# Nanobody swaps against a Micromonospora cell wall-binding protein

The target was a cell wall-binding protein from Micromonospora, possibly a single domain of it: MSGVSLTLHAMTTWLYAYDGGKPFAWTSDGRDYWIVGGSTWWARRDGKWLYSPRGRVVGYFDGQTVYDSDTHRPAYFVG

The starting nanobody, numbered sequentially along its chain: QVQLVESGGGLVQAGDSLRLSCAASGLTSPIKALGWFRQAPGREREFVASIDLDTGITYGTDSVKGRFAISRDNAKNTMYLQMNSLKPEDTAVYYCAAGEYRGDLLTFKYWGQGTQVTVSS

This is the structural model for those sequences.
Amino acid sequence: MSGVSLTLHAMTTWLYAYDGGKPFAWTSDGRDYWIVGGSTWWARRDGKWLYSPRGRVVGYFDGQTVYDSDTHRPAYFVG
Amino acid sequence: QVQLVESGGGLVQAGDSLRLSCAASGLTSPIKALGWFRQAPGREREFVASIDLDTGITYGTDSVKGRFAISRDNAKNTMYLQMNSLKPEDTAVYYCAAGEYRGDLLTFKYWGQGTQVTVSS
């Protein structure tokens, strides 16, 4: 099991970096995503879209893949 | 220098309410959020709630939804966490934290010493 979230919740969903497969972020509610370590809020999901804490679109889901909103390349995948 | 001092913790019964306070001083201009985190014994620290200092918008984790409310008294630089319908699972040390944006990310960089909340069944 990867990442800090081993002790958080049974319903935790992880995002892993597309390159290399390292844990990047997690969510326990499907809405707010926290970077590994738990002190940095990365994004909030609304529908397929991921918005930064400042409201900028940073990514989007298509199936189990999160795409970077600027490059439209795969950035993360659901583990 | 940033200083965060929590108070208001204690021993209460399940179903009770408790109000935590965080006195914040020395807040620098990069600091844009105040928040509450908690850590139960043997567990990792987890986010509870936060308030954006510019907009007043609040965020809260699902496990406390409808039971806990964060607020701020701007005149006193004091943040509060109103905790209602407390459960034994809420037992933890509660930490006040201050966050800065790094680009579009919000990182909680400054931390208080914590205040113990114990909820007996």
């Amino acid at each position: 099991m990867s990442g800090v979230s081993l002790t958080l919740h049974a319903m935790t969903t992880w995002l892993y970096a597309y390159d290399g497969g390292k844990p990047f972020a997690w969510t326990s509610d499907g809405r707010d995503y926290w970077i590994v370590g738990g002190s940095t809020w990365w994004a909030r999901r609304d529908g397929k879209w991921l918005y930064s804490p400042r409201g900028r679109v940073v990514g989007y889901f298509d199936g189990q893949t999160v795409y970077d909103s600027d490059t439209h390349r795969p950035a993360y995948f659901v583990g | 220098q940033v200083q965060l001092v929590e108070s208001g913790g204690g021993l209460v019964q399940a179903g009770d309410s408790l109000r935590l306070s965080c006195a914040a001083s020395g807040l620098t201009s990069p600091i844009k959020a105040l928040g509450w985190f908690r850590q139960a014994p043997g567990r990792e620290r987890e986010f509870v709630a936060s308030i954006d200092l510019d907009t007043g918008i609040t965020y809260g984790t699902d496990s406390v939804k409808g039971r806990f409310a964060i607020s701020r008294d701007n005149a006193k630089n004091t943040m509060y966490l109103q905790m209602n319908s407390l459960k034994p699972e809420d037992t933890a040390v509660y930490y006040c934290a201050a966050g800065e944006y790094r680009g579009d990310l919000l990182t909680f960089k400054y931390w208080g010493q914590g205040t113990q909340v114990t909820v007996s069944s």

Every verdict on binding here, like every structure, came from computation rather than measurement.

## CDR3 and the target's S39 to W42 segment

The first design carried the swap L106→I in the binder's CDR3 loop. L106 lay against target W41 and P53, and its backbone formed a hydrogen bond with that of W41. The design came out behind in the prediction and was set aside. Isoleucine kept all of these contacts, so they did not explain the loss, though branching closer to the backbone may have made for a poorer fit.

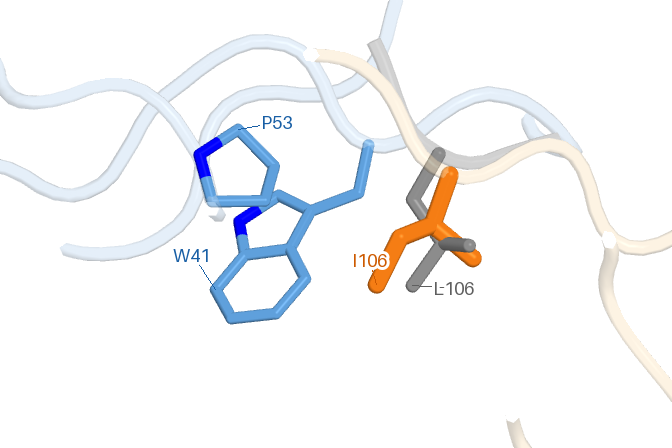
L106→I beside target W41 and P53, with the old side chain gray, the new one orange and the target's residues blue. Only one of the repeated predictions is pictured each time, with dashes for its possible hydrogen bonds; only those that persist from model to model count as bonds in the text.

F108→M changed a CDR3 residue that rested on target W34 and made a backbone-to-backbone hydrogen bond with target S39. Predicted binding was greatly reduced. The model could not place this variant on the target with confidence, which suggested that a flexible methionine was a poor substitute for a flat ring against tryptophan.

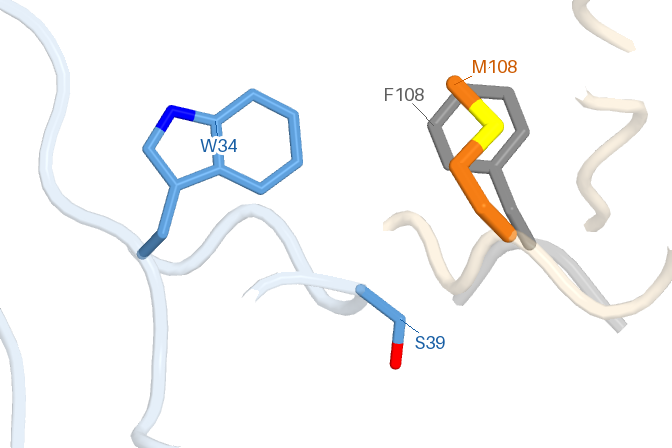
F108→M with target W34 and S39.

R102→H altered a CDR3 position that had no lasting contact with the target. Predicted binding was essentially unchanged, and the working design kept R102. Histidine found no steady partner either, as might be expected of a position outside the contact surface.

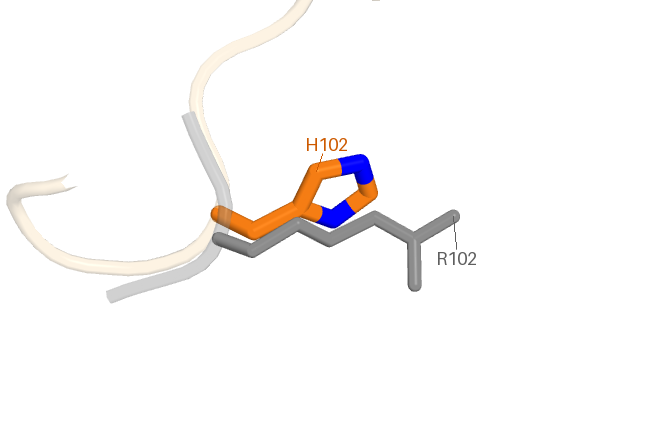
R102→H, with no target residue near enough to be drawn.

F108→D put a short acidic side chain in place of the ring that met target W34. The calculation strongly disfavored it, and no reliable bound arrangement emerged. Aspartate offers little nonpolar surface, and burying its charge beside a tryptophan would probably have been costly.

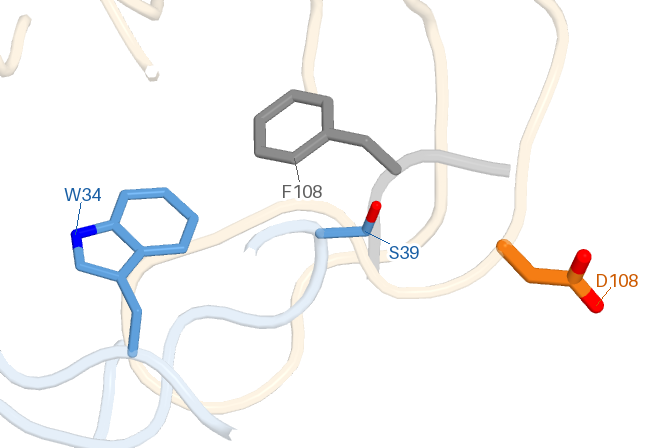
F108→D laid onto the earlier design's pose, with target W34 and S39.

L105→H replaced a CDR3 leucine that leaned on target T40 and W42. Predicted affinity stayed about level, so the swap was not kept. Histidine touched W42 but no longer T40. Elsewhere, binder R45 gained a hydrogen bond to target S39, and binder D62 lost its packing against target D29. Leucine's particular contacts here appeared to be dispensable.

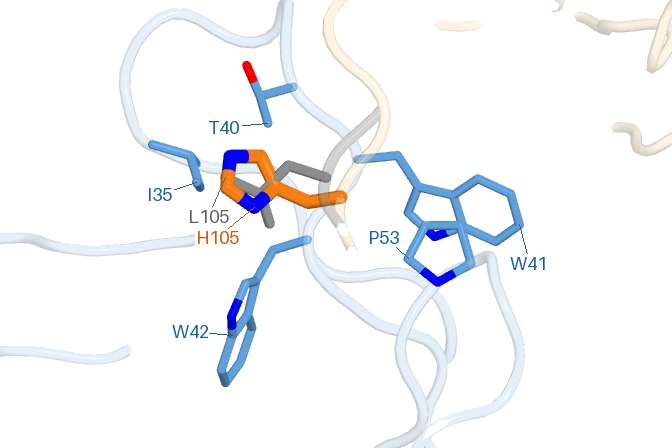
L105→H among target I35, T40, W41, W42 and P53.

L106→S exchanged the leucine lying against target W41 and P53 for a small polar residue. Predicted affinity decreased sharply, and the binder had no trustworthy placement. Serine could in principle make the same backbone hydrogen bond, so the likely deficit was the missing hydrophobic side chain.

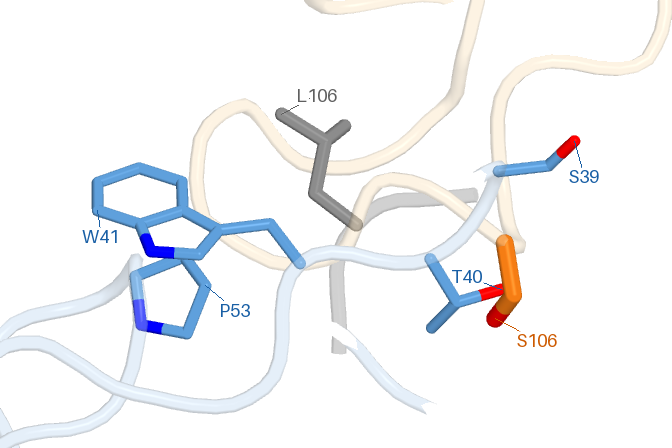
L106→S laid onto the earlier design's pose, with target S39, T40, W41 and P53.

## CDR3 around target R56, W34 and T40

D104→H changed a CDR3 aspartate that touched target S52 and R56 and formed a salt bridge with the latter. This swap was predicted to boost binding, and it entered the working design. Histidine lay against R56 and hydrogen-bonded to it, while the S52 contact disappeared, as did the packing of binder D62 on target D29. A salt bridge does not always repay the cost of stripping water from its charges, and a neutral residue may have sat more comfortably here.

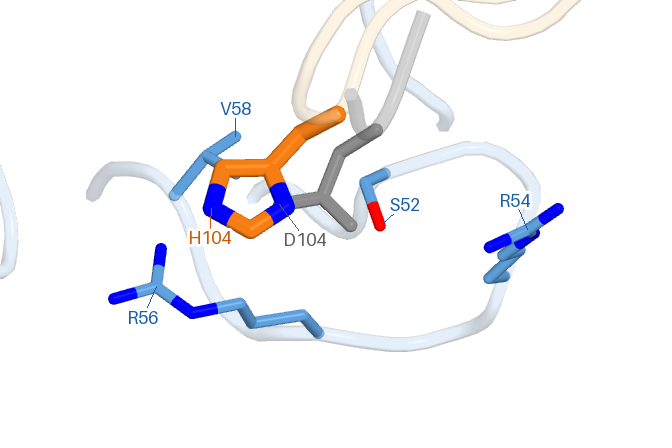
D104→H with target S52, R54, R56 and V58.

F108→W enlarged the aromatic ring that rested on target W34. The result came out far behind the working design in the prediction. Tryptophan preserved the backbone hydrogen bond to target S39 and pressed against that serine, but it lost W34. The larger ring system probably could not fit where phenylalanine had.

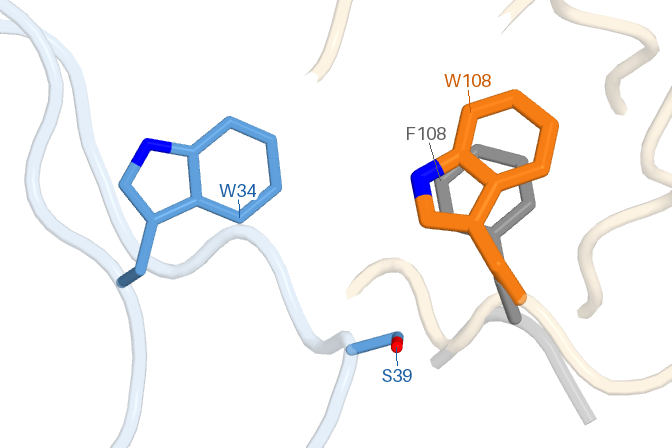
F108→W with target W34 and S39.

H104→V removed the histidine that touched and hydrogen-bonded to target R56. The calculation had no real preference, and H104 stayed. Valine gave up R56 and nestled against target S52 and V58 instead. Since two quite different uncharged residues did about equally well, the earlier gain may have owed more to removing aspartate than to any specific bond with R56.

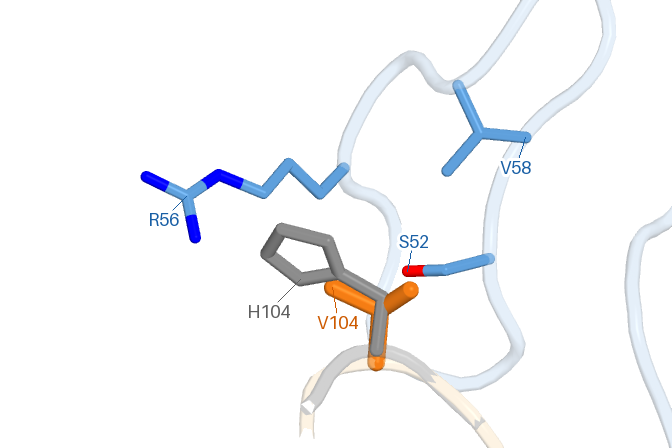
H104→V with target S52, R56 and V58.

T107→H acted on a CDR3 threonine that sat against target T40 and shared a hydrogen bond with it. Predicted binding was improved, and the working design now held both H104 and H107. Histidine kept a hydrogen bond to T40 but packed less against it in this model, and binder L105 lost a contact with target I35. No added contact accounted for the gain, although the longer side chain may have offered better hydrogen-bond geometry.

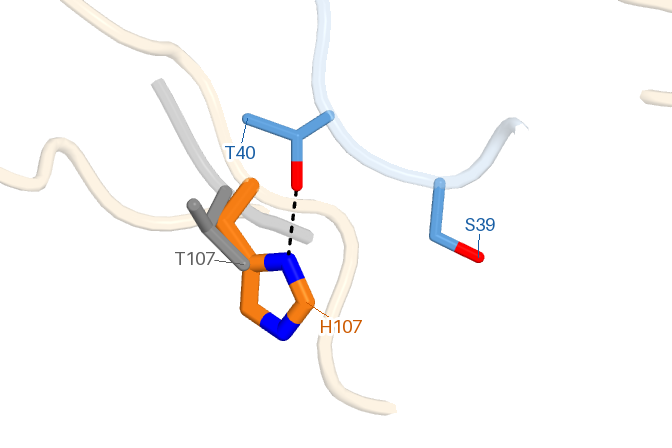
T107→H with target S39 and T40.

## The patch formed by target W41, P53 and R54

Y101→M replaced a CDR3 tyrosine that lay along target R54 and hydrogen-bonded to it. Predicted affinity hardly moved, and the tyrosine was retained. Methionine still lay along R54 but made no hydrogen bond, which implied that covering part of the arginine was sufficient.

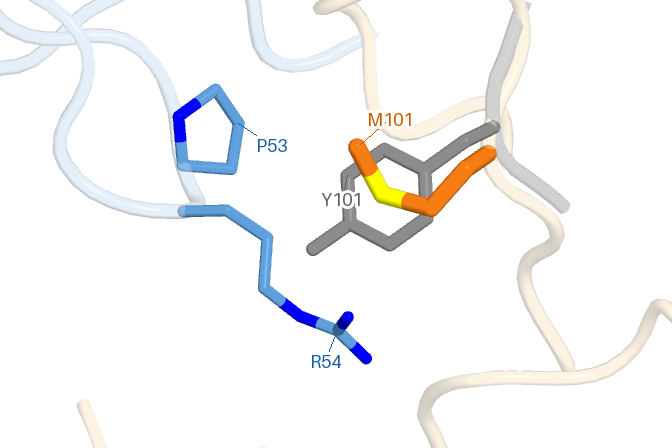
Y101→M with target P53 and R54.

L106→A trimmed the side chain that contacted target W41 and P53 down to a methyl group. It was predicted to diminish binding severely, and the model settled on no convincing complex. Alanine is nonpolar yet fared poorly, as serine had, so the site seemed to need leucine's reach as well as its hydrophobicity.

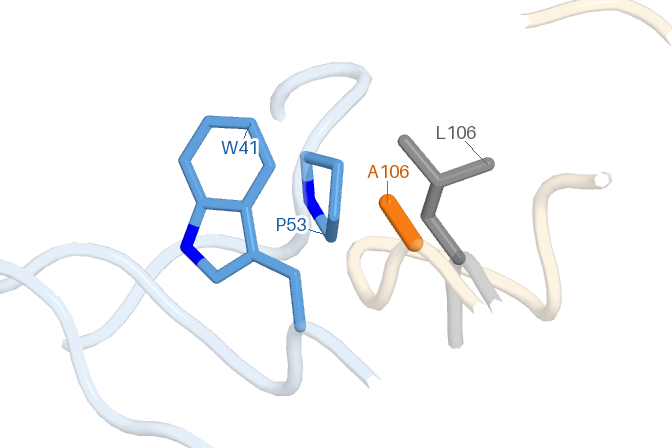
L106→A laid onto the earlier design's pose, with target W41 and P53.

## CDR3 and the target's tryptophans

F108→W was next made in the working design with both histidines, where the phenylalanine still met target W34. Predicted affinity decreased by a wide margin. The backbone bond to target S39 survived, but the W34 contact was lost as before, again suggesting an oversized ring. In CDR2, binder Y59 gave up a hydrogen bond to the backbone of target P53, and instead touched and hydrogen-bonded to target D32.

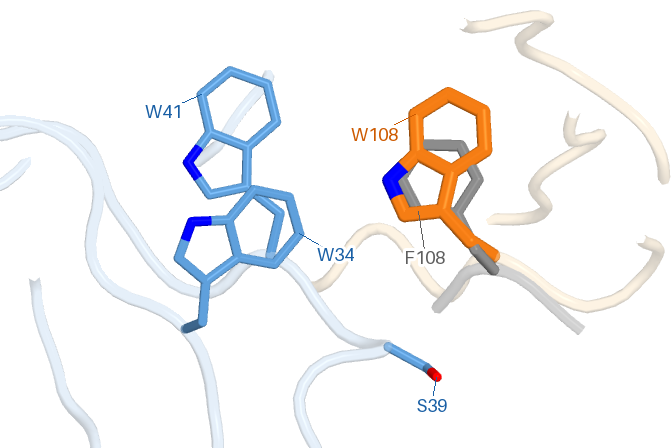
F108→W with target W34, S39 and W41.

L105→S shrank the leucine that leaned on target T40 and W42. The design came out ahead in the prediction, and S105 joined H104 and H107 in the working design. Serine only grazed target I35, T40, W41 and W42, while binder Y59 moved from the target's P53 backbone to pack and hydrogen-bond with D32. A small residue may have let the binder settle more closely than leucine or histidine allowed. The Y59 shift alone was no guarantee of a gain, since it had also accompanied F108→W.

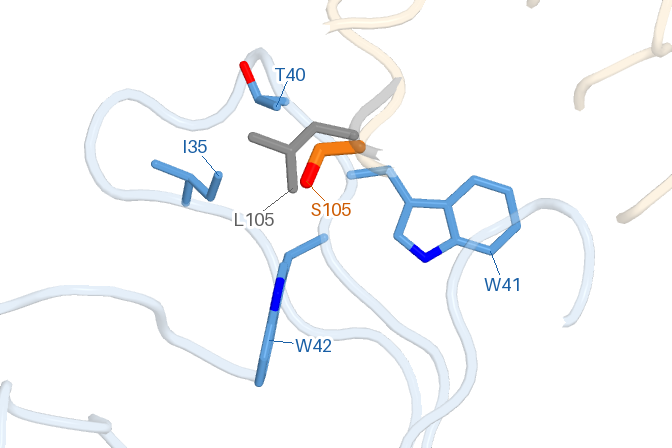
L105→S with target I35, T40, W41 and W42.

L106→I was then made next to the new serine, with the leucine still against target W41 and P53. This design was heavily disfavored by the calculation. Isoleucine kept the backbone hydrogen bond to W41 and the contact with P53, but this time it no longer packed against W41. The two isomers differ only in shape, so the fit at this site appeared to be exacting.

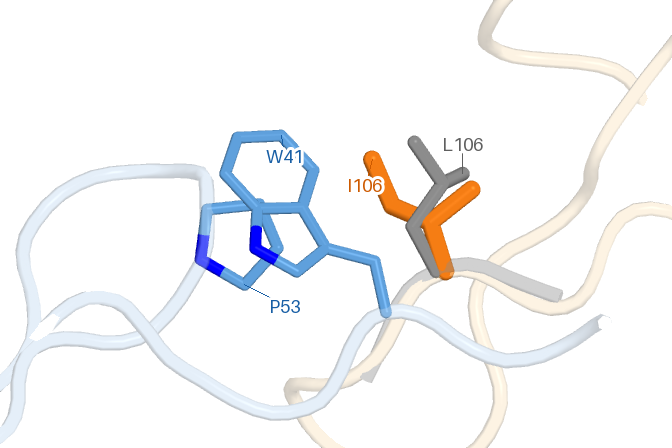
L106→I with target W41 and P53.

L106→G took away the whole side chain that bridged target W41 and P53. Predicted binding was drastically reduced, and the binder's position became uncertain. As with serine and alanine, the hydrophobic patch was probably left uncovered, and glycine may also have loosened the loop.

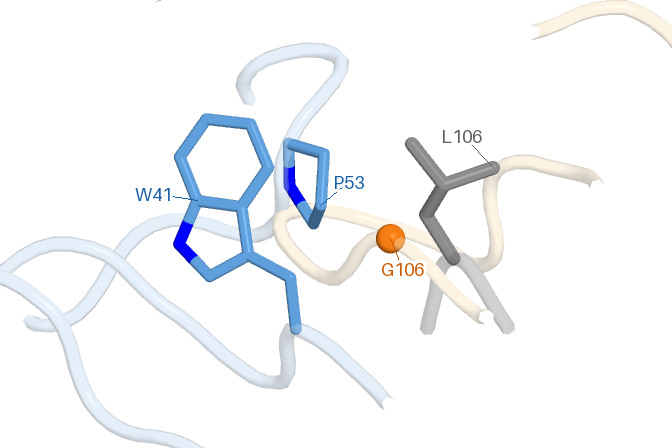
L106→G laid onto the earlier design's pose, with target W41 and P53.

S105→I put a branched hydrophobic residue where serine had lightly brushed target I35, T40, W41 and W42. The prediction placed it far behind the working design. Isoleucine did pack against T40 and W42, but binder Y59 lost its contacts with target D32, and binder H107 lost the packing it by then had on T40. Binder D62 also came close to the like-charged target D29. Bulk at position 105 seemed to buy local contact at the expense of the wider fit.

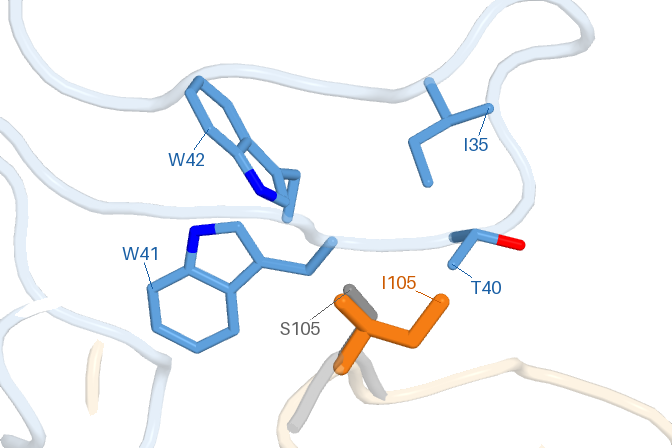
S105→I with target I35, T40, W41 and W42.

F108→M was made in the design carrying H104, S105 and H107, replacing the ring on target W34. Predicted affinity decreased, though less steeply than when this swap was made in the starting nanobody. Methionine held the backbone bond to target S39 but did not engage W34, and binder Y59 returned from target D32 to the P53 backbone. The backbone bond apparently could not make up for the missing ring contact.

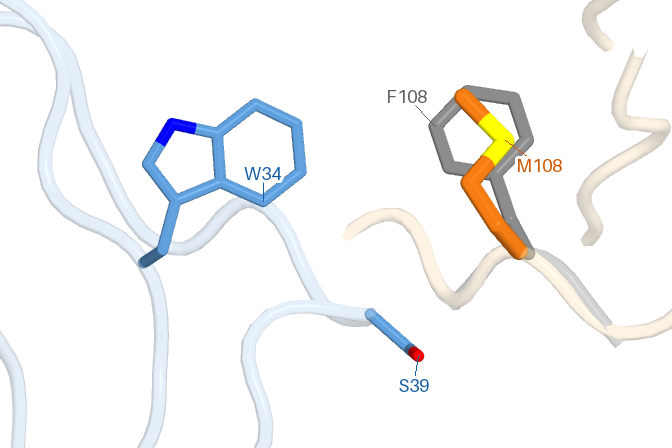
F108→M with target W34 and S39.

## The whole interface

The best design overall combined D104→H, L105→S and T107→H. It came out far ahead of the starting nanobody in the prediction, with a confidently modelled interface.

Its sequence was: QVQLVESGGGLVQAGDSLRLSCAASGLTSPIKALGWFRQAPGREREFVASIDLDTGITYGTDSVKGRFAISRDNAKNTMYLQMNSLKPEDTAVYYCAAGEYRGHSLHFKYWGQGTQVTVSS

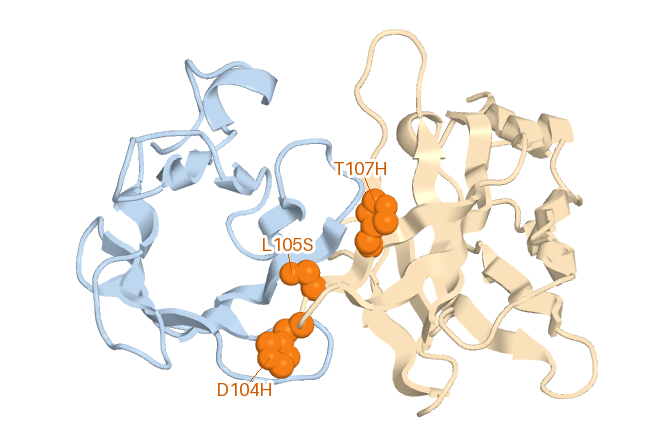
The final complex, with the target pale blue, the binder pale orange and the side chains that differ from the start as orange spheres.

The predictions favored a binder anchored by two closely fitted hydrophobic residues: L106 against target W41 and P53, and F108 against target W34. Their backbones also hydrogen-bonded to those of target W41 and S39, respectively. Every replacement at either position reduced predicted binding, even when the backbone bond survived.

Around these anchors, the calculation preferred a small polar serine at binder position 105 and a histidine at 107 that hydrogen-bonded to target T40. At 104 it favored an uncharged residue, with histidine and valine about equal. Position 101 accepted tyrosine or methionine along target R54, and 102 was indifferent to the one swap tried.

Other contacts in the final model were never tested by swaps. Binder framework residues F37 and F47 joined F108 on target W34, and binder R45 hydrogen-bonded to target S39. In CDR2, Y59 contacted target R31, D32, W41 and R44, while D52 and D54 formed salt bridges with target R54. Target R31 also made a salt bridge with binder D62 and a hydrogen bond with the backbone of binder G60.

The predictions argued against shrinking or rebranching binder L106, against a larger, more flexible or charged residue in place of F108, and against isoleucine at 105. They also showed that extra packing or a salt bridge at one position did not necessarily improve the modelled interface as a whole.